# Fitting a minibinder to a helical face of a YCII-related protein

Target, a bacterial YCII-related domain-containing protein: MQYMLLVYWNEGEHKSATKEQKAETFAAYAAYTEALKKAGAFVAGSGLQDSSLATVVRASDDKPTVLNGPYIESKEQLGGYYIIETADLDSAIAWAARCPGAQRDTVEVRPLMVY

Starting design, a 76-residue minibinder: GTSIIFVKEDDIFAAVVIDGDDVNPAAFADDEALNRFAEENGLTDEQREMIREGADGTISDEDRQELAEILNRILQ

Predicted complex (target, then binder):
Amino acid sequence: MQYMLLVYWNEGEHKSATKEQKAETFAAYAAYTEALKKAGAFVAGSGLQDSSLATVVRASDDKPTVLNGPYIESKEQLGGYYIIETADLDSAIAWAARCPGAQRDTVEVRPLMVY
Amino acid sequence: GTSIIFVKEDDIFAAVVIDGDDVNPAAFADDEALNRFAEENGLTDEQREMIREGADGTISDEDRQELAEILNRILQ
């Protein structure tokens, strides 16, 4: 069964991190990704660029509206994601708890639709 | 067997050593971090250069396997 792991963080705190802290975080995520692949649980994943680069689009009338910046004003913004394949929700939560983001940031686990 | 992958973003480089179920990373924010790592772990100049070659994607298969074994011993 597939689950999305959504990693949220405070972008201001991440920008203020030292080069050493950024390297350690990058390496931790690289190792986590390889652990997922080794277990056969990895489907997809990526970091996202800063939310200031987001574009919001709505098409509720004859023309779409296009707005810069994130849709949701929040201290914590979506910073990255994974899609994982696991047996059940308990297994997905176990993987989420191992994510580097679960220790200092927030990880949301969401099951994907089955069609 | 022991294997290694290299992951790079901007100036940051990570080497990820895989040995069975064990996955161990080393991260280098810049050349100074690499030089410090090499000094702390007693790496030769040739071994430090292998890490740079891994980061650049120019490492030979023979050197890649040797580096994987070296880093596996260090990072356990």

The site is a helical stretch of the target. Its middle is nonpolar (A23, F26, A27, A30, A31, A35), with charged residues toward one end (K19, E20, K22, E24) and the other (E34, K38). All structures and effects described here come from calculation, and none from experiment.

Each design is compared with the template, meaning the best design so far. Mutations are always in the binder.

## The strands and their adjoining loops

Problem 1. The starting design has no reliable pose on the target, so no contacts can be assigned to I5 in its first strand. What does I5E do?

Solution. I5E is predicted to stabilize the complex, and this design becomes the template. A defined pose appears, with E5 resting against target E34. Two neighboring acids would normally repel, so this contact does not readily explain the gain.

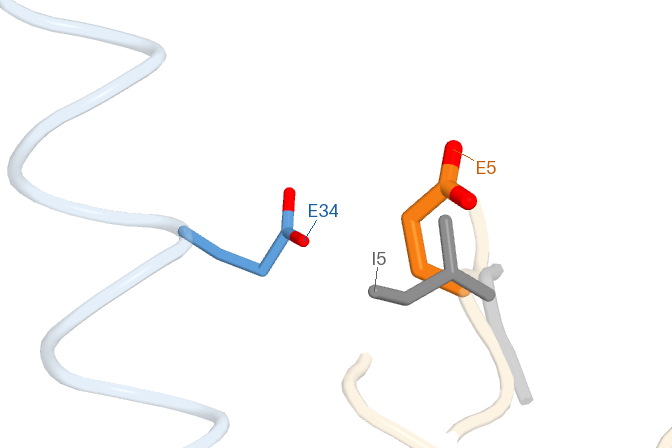
I5E beside target E34, with the old side chain in gray, the new one in orange and the target's residues in blue. Each close-up shows one of several predicted models, with close polar atoms joined by dashes; some don't hold up in repeat predictions, and the text doesn't count them.

Problem 2. Binder E5 meets target E34, while I12 in the second strand lies against target K22, A23 and F26. How does E5F/I12A fare?

Solution. It is strongly disfavored by the calculation and has no dependable pose. Alanine at 12 gives up most of a nonpolar side chain, but this pair cannot tell us which mutation is responsible.

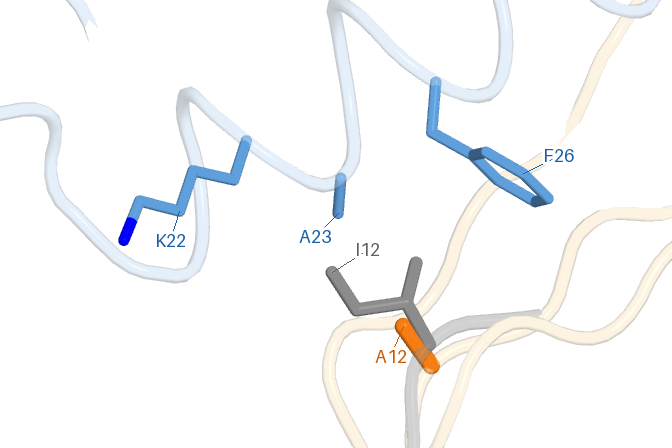
I12A, overlaid on the template's pose, with target K22, A23 and F26.

Problem 3. F28, in the binder's third strand, only grazes target A23. What follows from F28Y?

Solution. F28Y is predicted to impair binding severely, leaving the binder without a settled position. So faint a contact does not account for this. The ring may sit within the binder's own fold, where an added hydroxyl could be hard to accommodate.

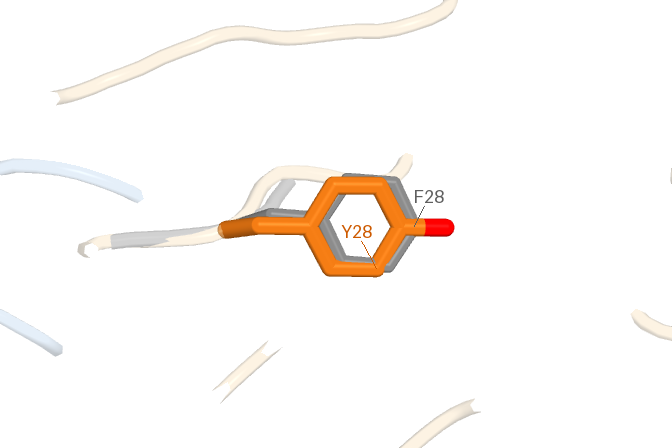
F28Y, with no target residue near enough to be drawn.

Problem 4. Binder I4, in the first strand, makes no consistent contact with the target, and loop residue A29 touches target K19. What is expected of I4V/A29V?

Solution. This design is expected to be a weaker binder. V4 stays clear of the target and V29 still touches K19, but the salt bridge from binder D30 to that lysine disappears. Branched valine may shift the loop, although I4V could also contribute.

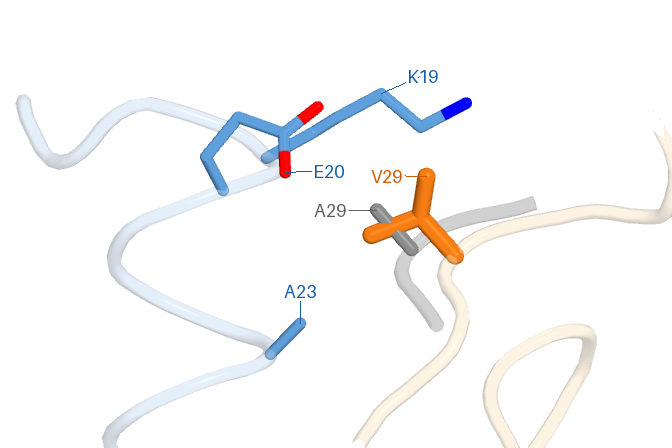
A29V with target K19, E20 and A23.

Problem 5. Binder D21, in a loop, lightly brushes target K38. What is the effect of D21E?

Solution. The mutation is predicted to be highly damaging, and no reliable pose remains. Since the charge is unchanged, the loop may depend on aspartate's shorter side chain, which often hydrogen-bonds to nearby backbone in turns.

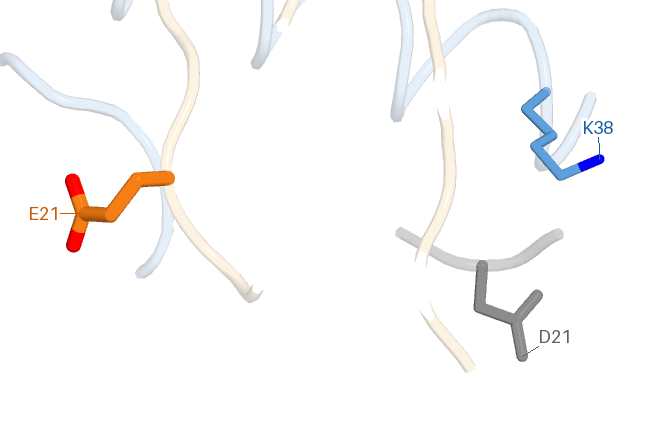
D21E, overlaid on the template's pose, with target K38.

Problem 6. Binder E5 lies against target E34. What does E5F do alone?

Solution. It is predicted to destabilize the complex greatly, with no convincing placement on the target. E5F is therefore enough to cause a loss like that in Problem 2, which leaves the effect of I12A unknown. Isoleucine and phenylalanine both fare poorly here, suggesting that a greasy side chain is ill suited to this charged edge.

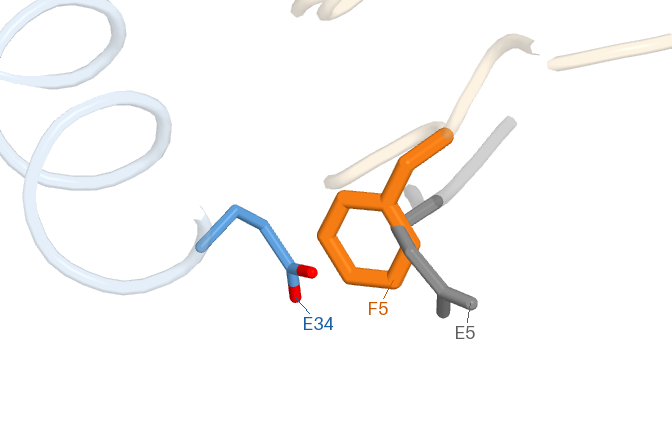
E5F beside target E34.

## Around target F26 and the ends of the site

Problem 7. Binder E9, in the first strand, leans on target F26, and binder A29 touches target K19. How does E9L/A29K compare with the template?

Solution. The calculation disfavors it heavily and finds no trustworthy pose. K29 would bring a positive charge next to target K19, a plausible source of repulsion, but its effect cannot be separated from that of E9L.

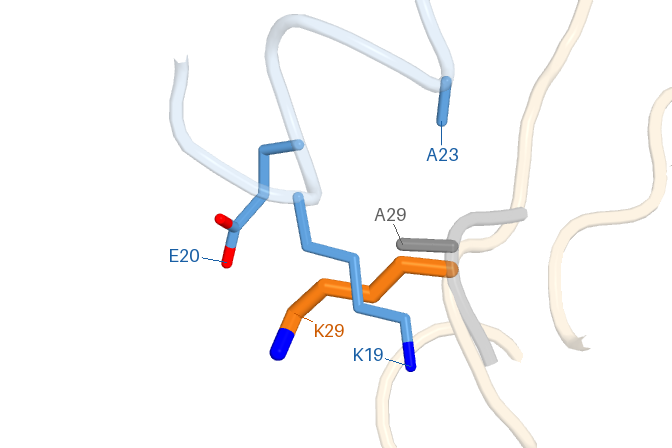
A29K with target K19, E20 and A23.

Problem 8. In the binder's second strand, F13 grazes target F26, while A14 sits against target F26 and A27. What happens with F13D/A14T?

Solution. This design is expected to be a far weaker binder, with no clear docking position. Aspartate is a poor strand former and may unsettle the fold, while threonine may crowd a close nonpolar contact. Either could be responsible.

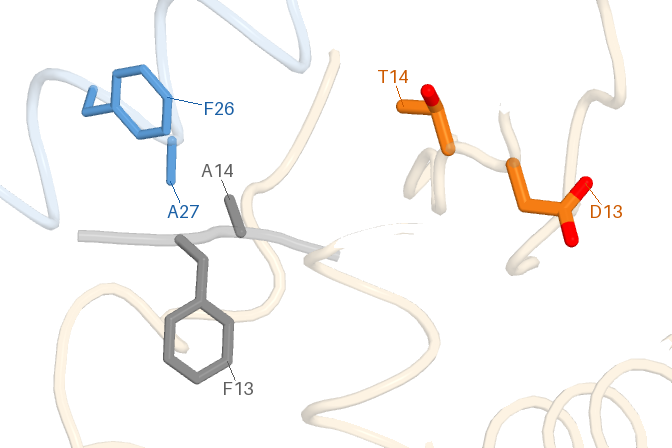
F13D/A14T, overlaid on the template's pose, with target F26 and A27.

Problem 9. Binder E9 contacts target F26, and I18 in the second strand reaches target E34 and K38. What does E9Q/I18M change?

Solution. The pair is predicted to be tolerated, without a clear gain, so the template stays. Q9 still meets F26, and M18 keeps E34 but loses K38. Glutamine has nearly the shape of glutamate, which suggests that the charge at 9 is dispensable.

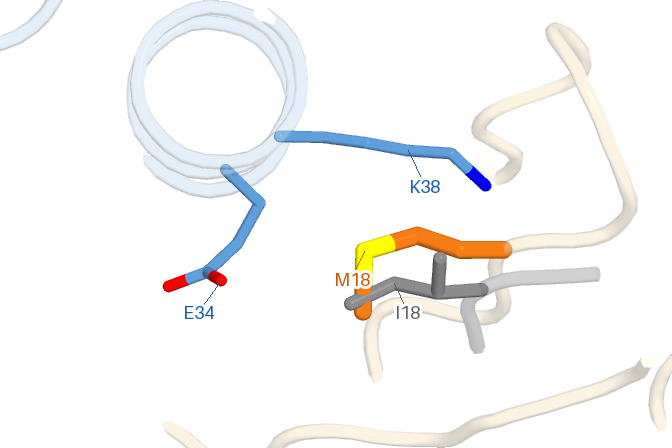
I18M with target E34 and K38.

Problem 10. Binder I12 covers target K22, A23 and F26, and binder A27 in the third strand rests on target A23. What is the outcome of I12V/A27M?

Solution. Binding is predicted to be badly impaired, and the pose becomes uncertain. Valine shortens one contact while methionine adds bulk where an alanine already touches the helix. Both could spoil the fit, and neither is tested alone.

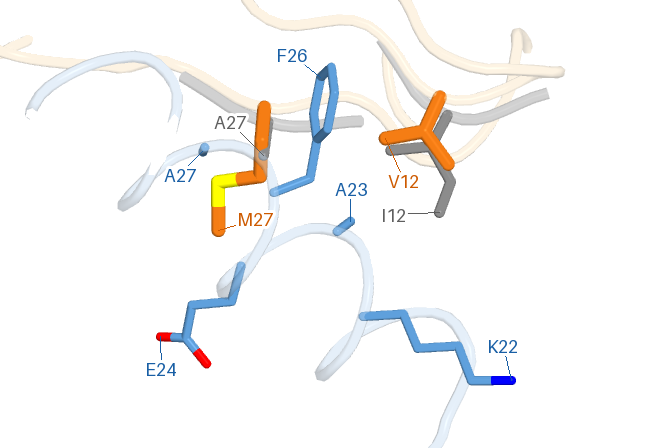
I12V/A27M with target K22, A23, E24, F26 and A27.

Problem 11. Binder E5 adjoins target E34, and P25 in the third strand lies over target A27 and A31. How does E5N/P25I fare?

Solution. It is predicted to be very damaging, and no dependable pose is found. Proline's compact ring may suit the flat alanine surface and restrain the backbone. Asparagine also shortens and neutralizes position 5, so the cause remains open.

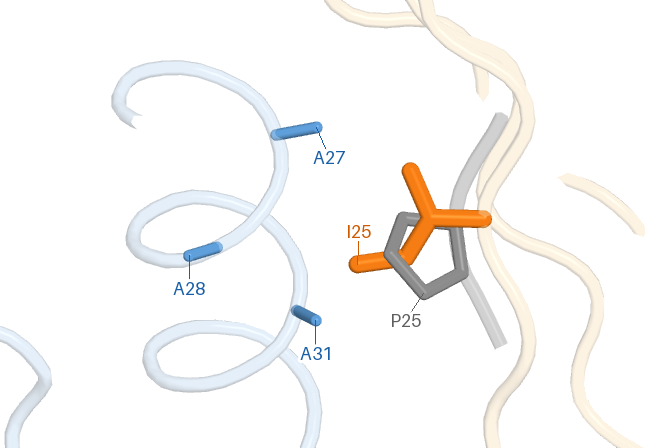
P25I with target A27, A28 and A31.

Problem 12. Binder V7, in the first strand, contacts target F26 and A30, while binder A29 meets target K19. What comes of V7E/A29R?

Solution. The complex is predicted to be greatly destabilized, with no defined pose. E7 would put a charge against a nonpolar patch, and R29 would face a like charge. Every replacement at 29 has come in a disfavored design, though always with a second mutation.

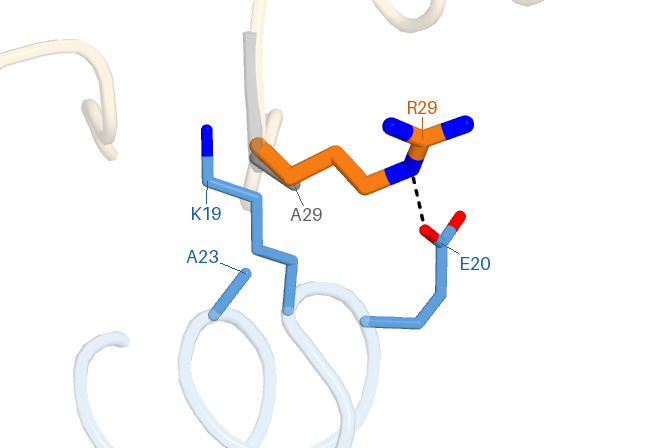
A29R with target K19, E20 and A23.

Problem 13. Binder K8, in the first strand, just reaches target F26, and E32 in the first helix has no lasting target contact. What does K8L/E32D do?

Solution. The calculation strongly disfavors it and cannot place it reliably. The contacts offer little explanation. An effect on the binder's own structure is possible, since aspartate supports helices less well than glutamate.

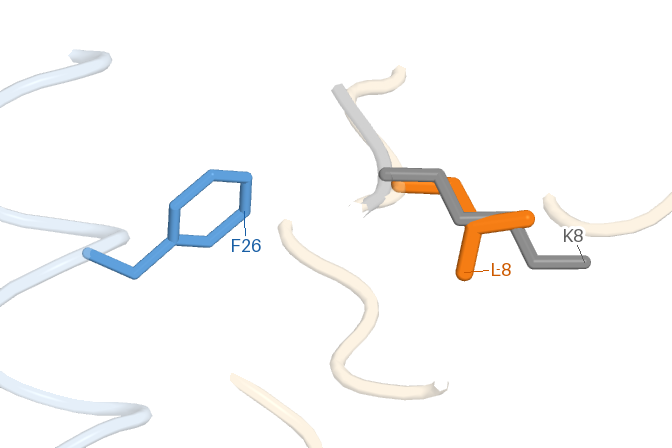
K8L beside target F26.

## The sheet along the target helix

Problem 14. Binder I12 lies against target K22, A23 and F26, whereas E69 in the third helix makes no consistent target contact. What is expected of I12M/E69A?

Solution. This design is expected to be a stronger binder and becomes the template. M12 touches the same three residues and A69 remains out of contact, while binder I18 loses its contact with target K38. Flexible methionine may settle better against the F26 ring, but an indirect benefit from E69A is not excluded.

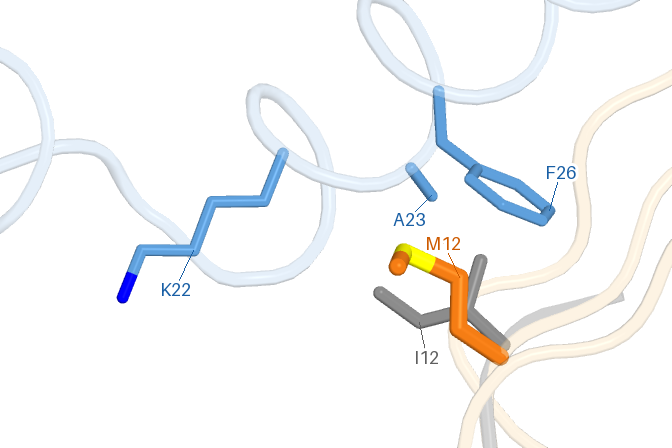
I12M with target K22, A23 and F26.

Problem 15. Binder V7 touches target F26 and A30, and V16 in the second strand spans target A30, A31 and E34. How does V7N/V16F compare?

Solution. It is predicted to impair binding sharply, although a pose survives. N7 keeps only F26 and F16 only A30, while binder I18 regains target K38. The large ring may hold the sheet away from the helix, and polar asparagine may suit its nonpolar surroundings poorly.

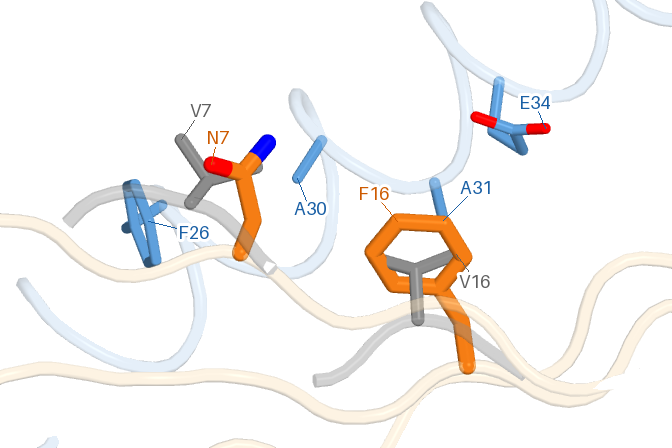
V7N/V16F with target F26, A30, A31 and E34.

Problem 16. Binder T2, in the opening loop, has no stable contact with the target, and V7 meets target F26 and A30. What follows from T2V/V7A?

Solution. The pair is predicted to be advantageous, and both mutations enter the template. V2 remains off the target, and A7 retains F26 but gives up A30. A smaller side chain that stays nonpolar, unlike glutamate or asparagine, may let the sheet seat more comfortably. The contribution of T2V is unresolved.

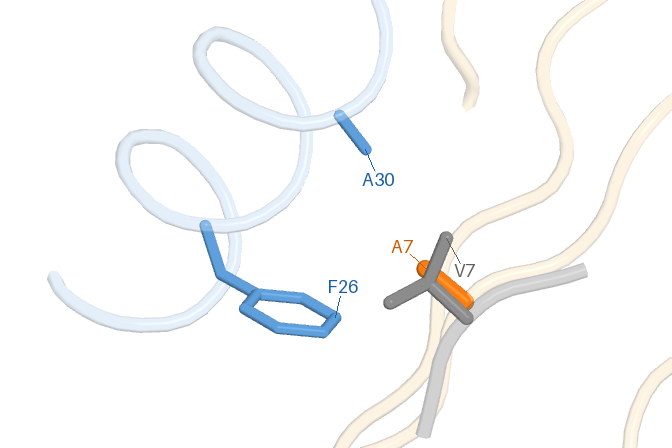
V7A with target F26 and A30.

Problem 17. In the current template, binder I18 rests against target E34 and K38. What does I18L do?

Solution. Predicted binding is essentially unchanged, and the template keeps isoleucine. L18 only skims both residues. Together with the earlier methionine design, this suggests that close packing at this edge matters relatively little.

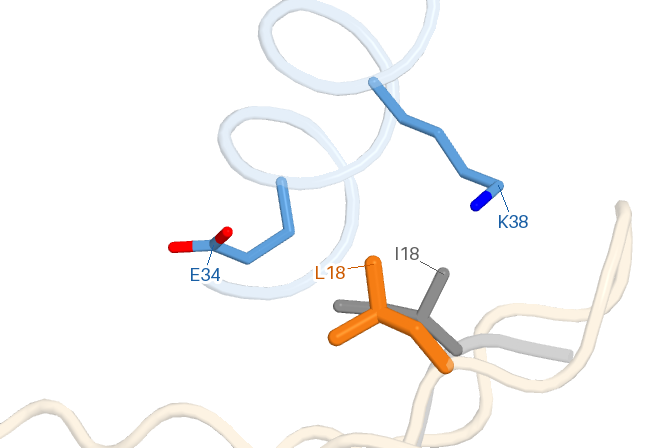
I18L with target E34 and K38.

Problem 18. Binder G20, in a loop, brushes target K38, and V23 in the third strand sits on target A31 and A35. What is the result of G20W/V23L?

Solution. The design is predicted to destabilize the complex severely and has no reliable pose. The loop may need glycine's backbone freedom, or leucine may be too long for the alanine patch. The two effects cannot be separated.

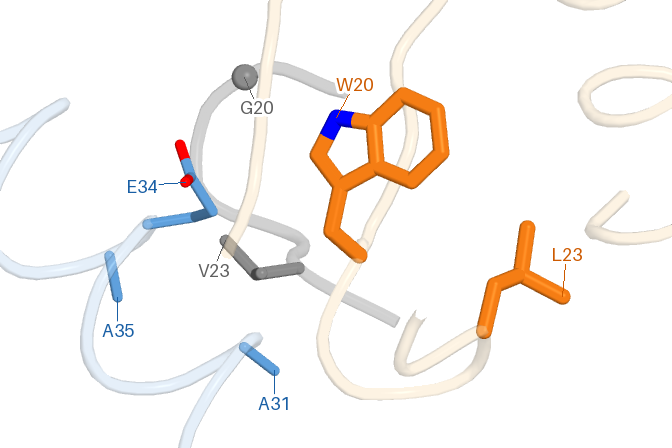
G20W/V23L, overlaid on the template's pose, with target A31, E34 and A35.

## The whole interface

The best design comes from Problem 16 and carries T2V/I5E/V7A/I12M/E69A. It has a well-defined modelled interface and is expected to be a far stronger binder than the starting design.

Its sequence is: GVSIEFAKEDDMFAAVVIDGDDVNPAAFADDEALNRFAEENGLTDEQREMIREGADGTISDEDRQELAAILNRILQ

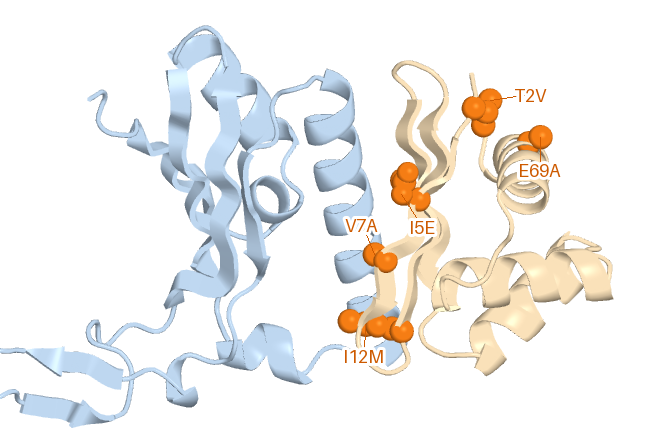
The final complex, with the target in pale blue, the binder in pale orange and side chains that differ from the start as orange spheres.

The predictions favor a sheet of mostly compact, nonpolar side chains laid along the target's alanine-rich helix. Binder A7, E9, M12 and A14 gather around target F26, with M12 also reaching target A23 and A14 reaching target A27. Small residues appear to suit 7 and 14, and flexible methionine suits 12. Binder V16 covers target A30, A31 and E34, V23 covers target A31 and A35, P25 covers target A27 and A31, and binder A27 meets target A23 and E24.

At one end, the calculation favors keeping a small A29 and an acidic D30, which forms a salt bridge with target K19. At the other, it prefers glutamate at binder position 5 to isoleucine or phenylalanine, despite the like charge of target E34. Binder position 18, beside target E34 and K38, accepts isoleucine, leucine or methionine, and position 9 accepts glutamine.

The predictions argue against extra bulk at binder positions 14, 16, 23 and 27, polar groups at 7, and positive charge at 29, although all of this evidence comes from paired mutations. They also favor leaving binder D21 and F28 alone: both scarcely touch the target, yet a conservative mutation at either is predicted to be highly damaging.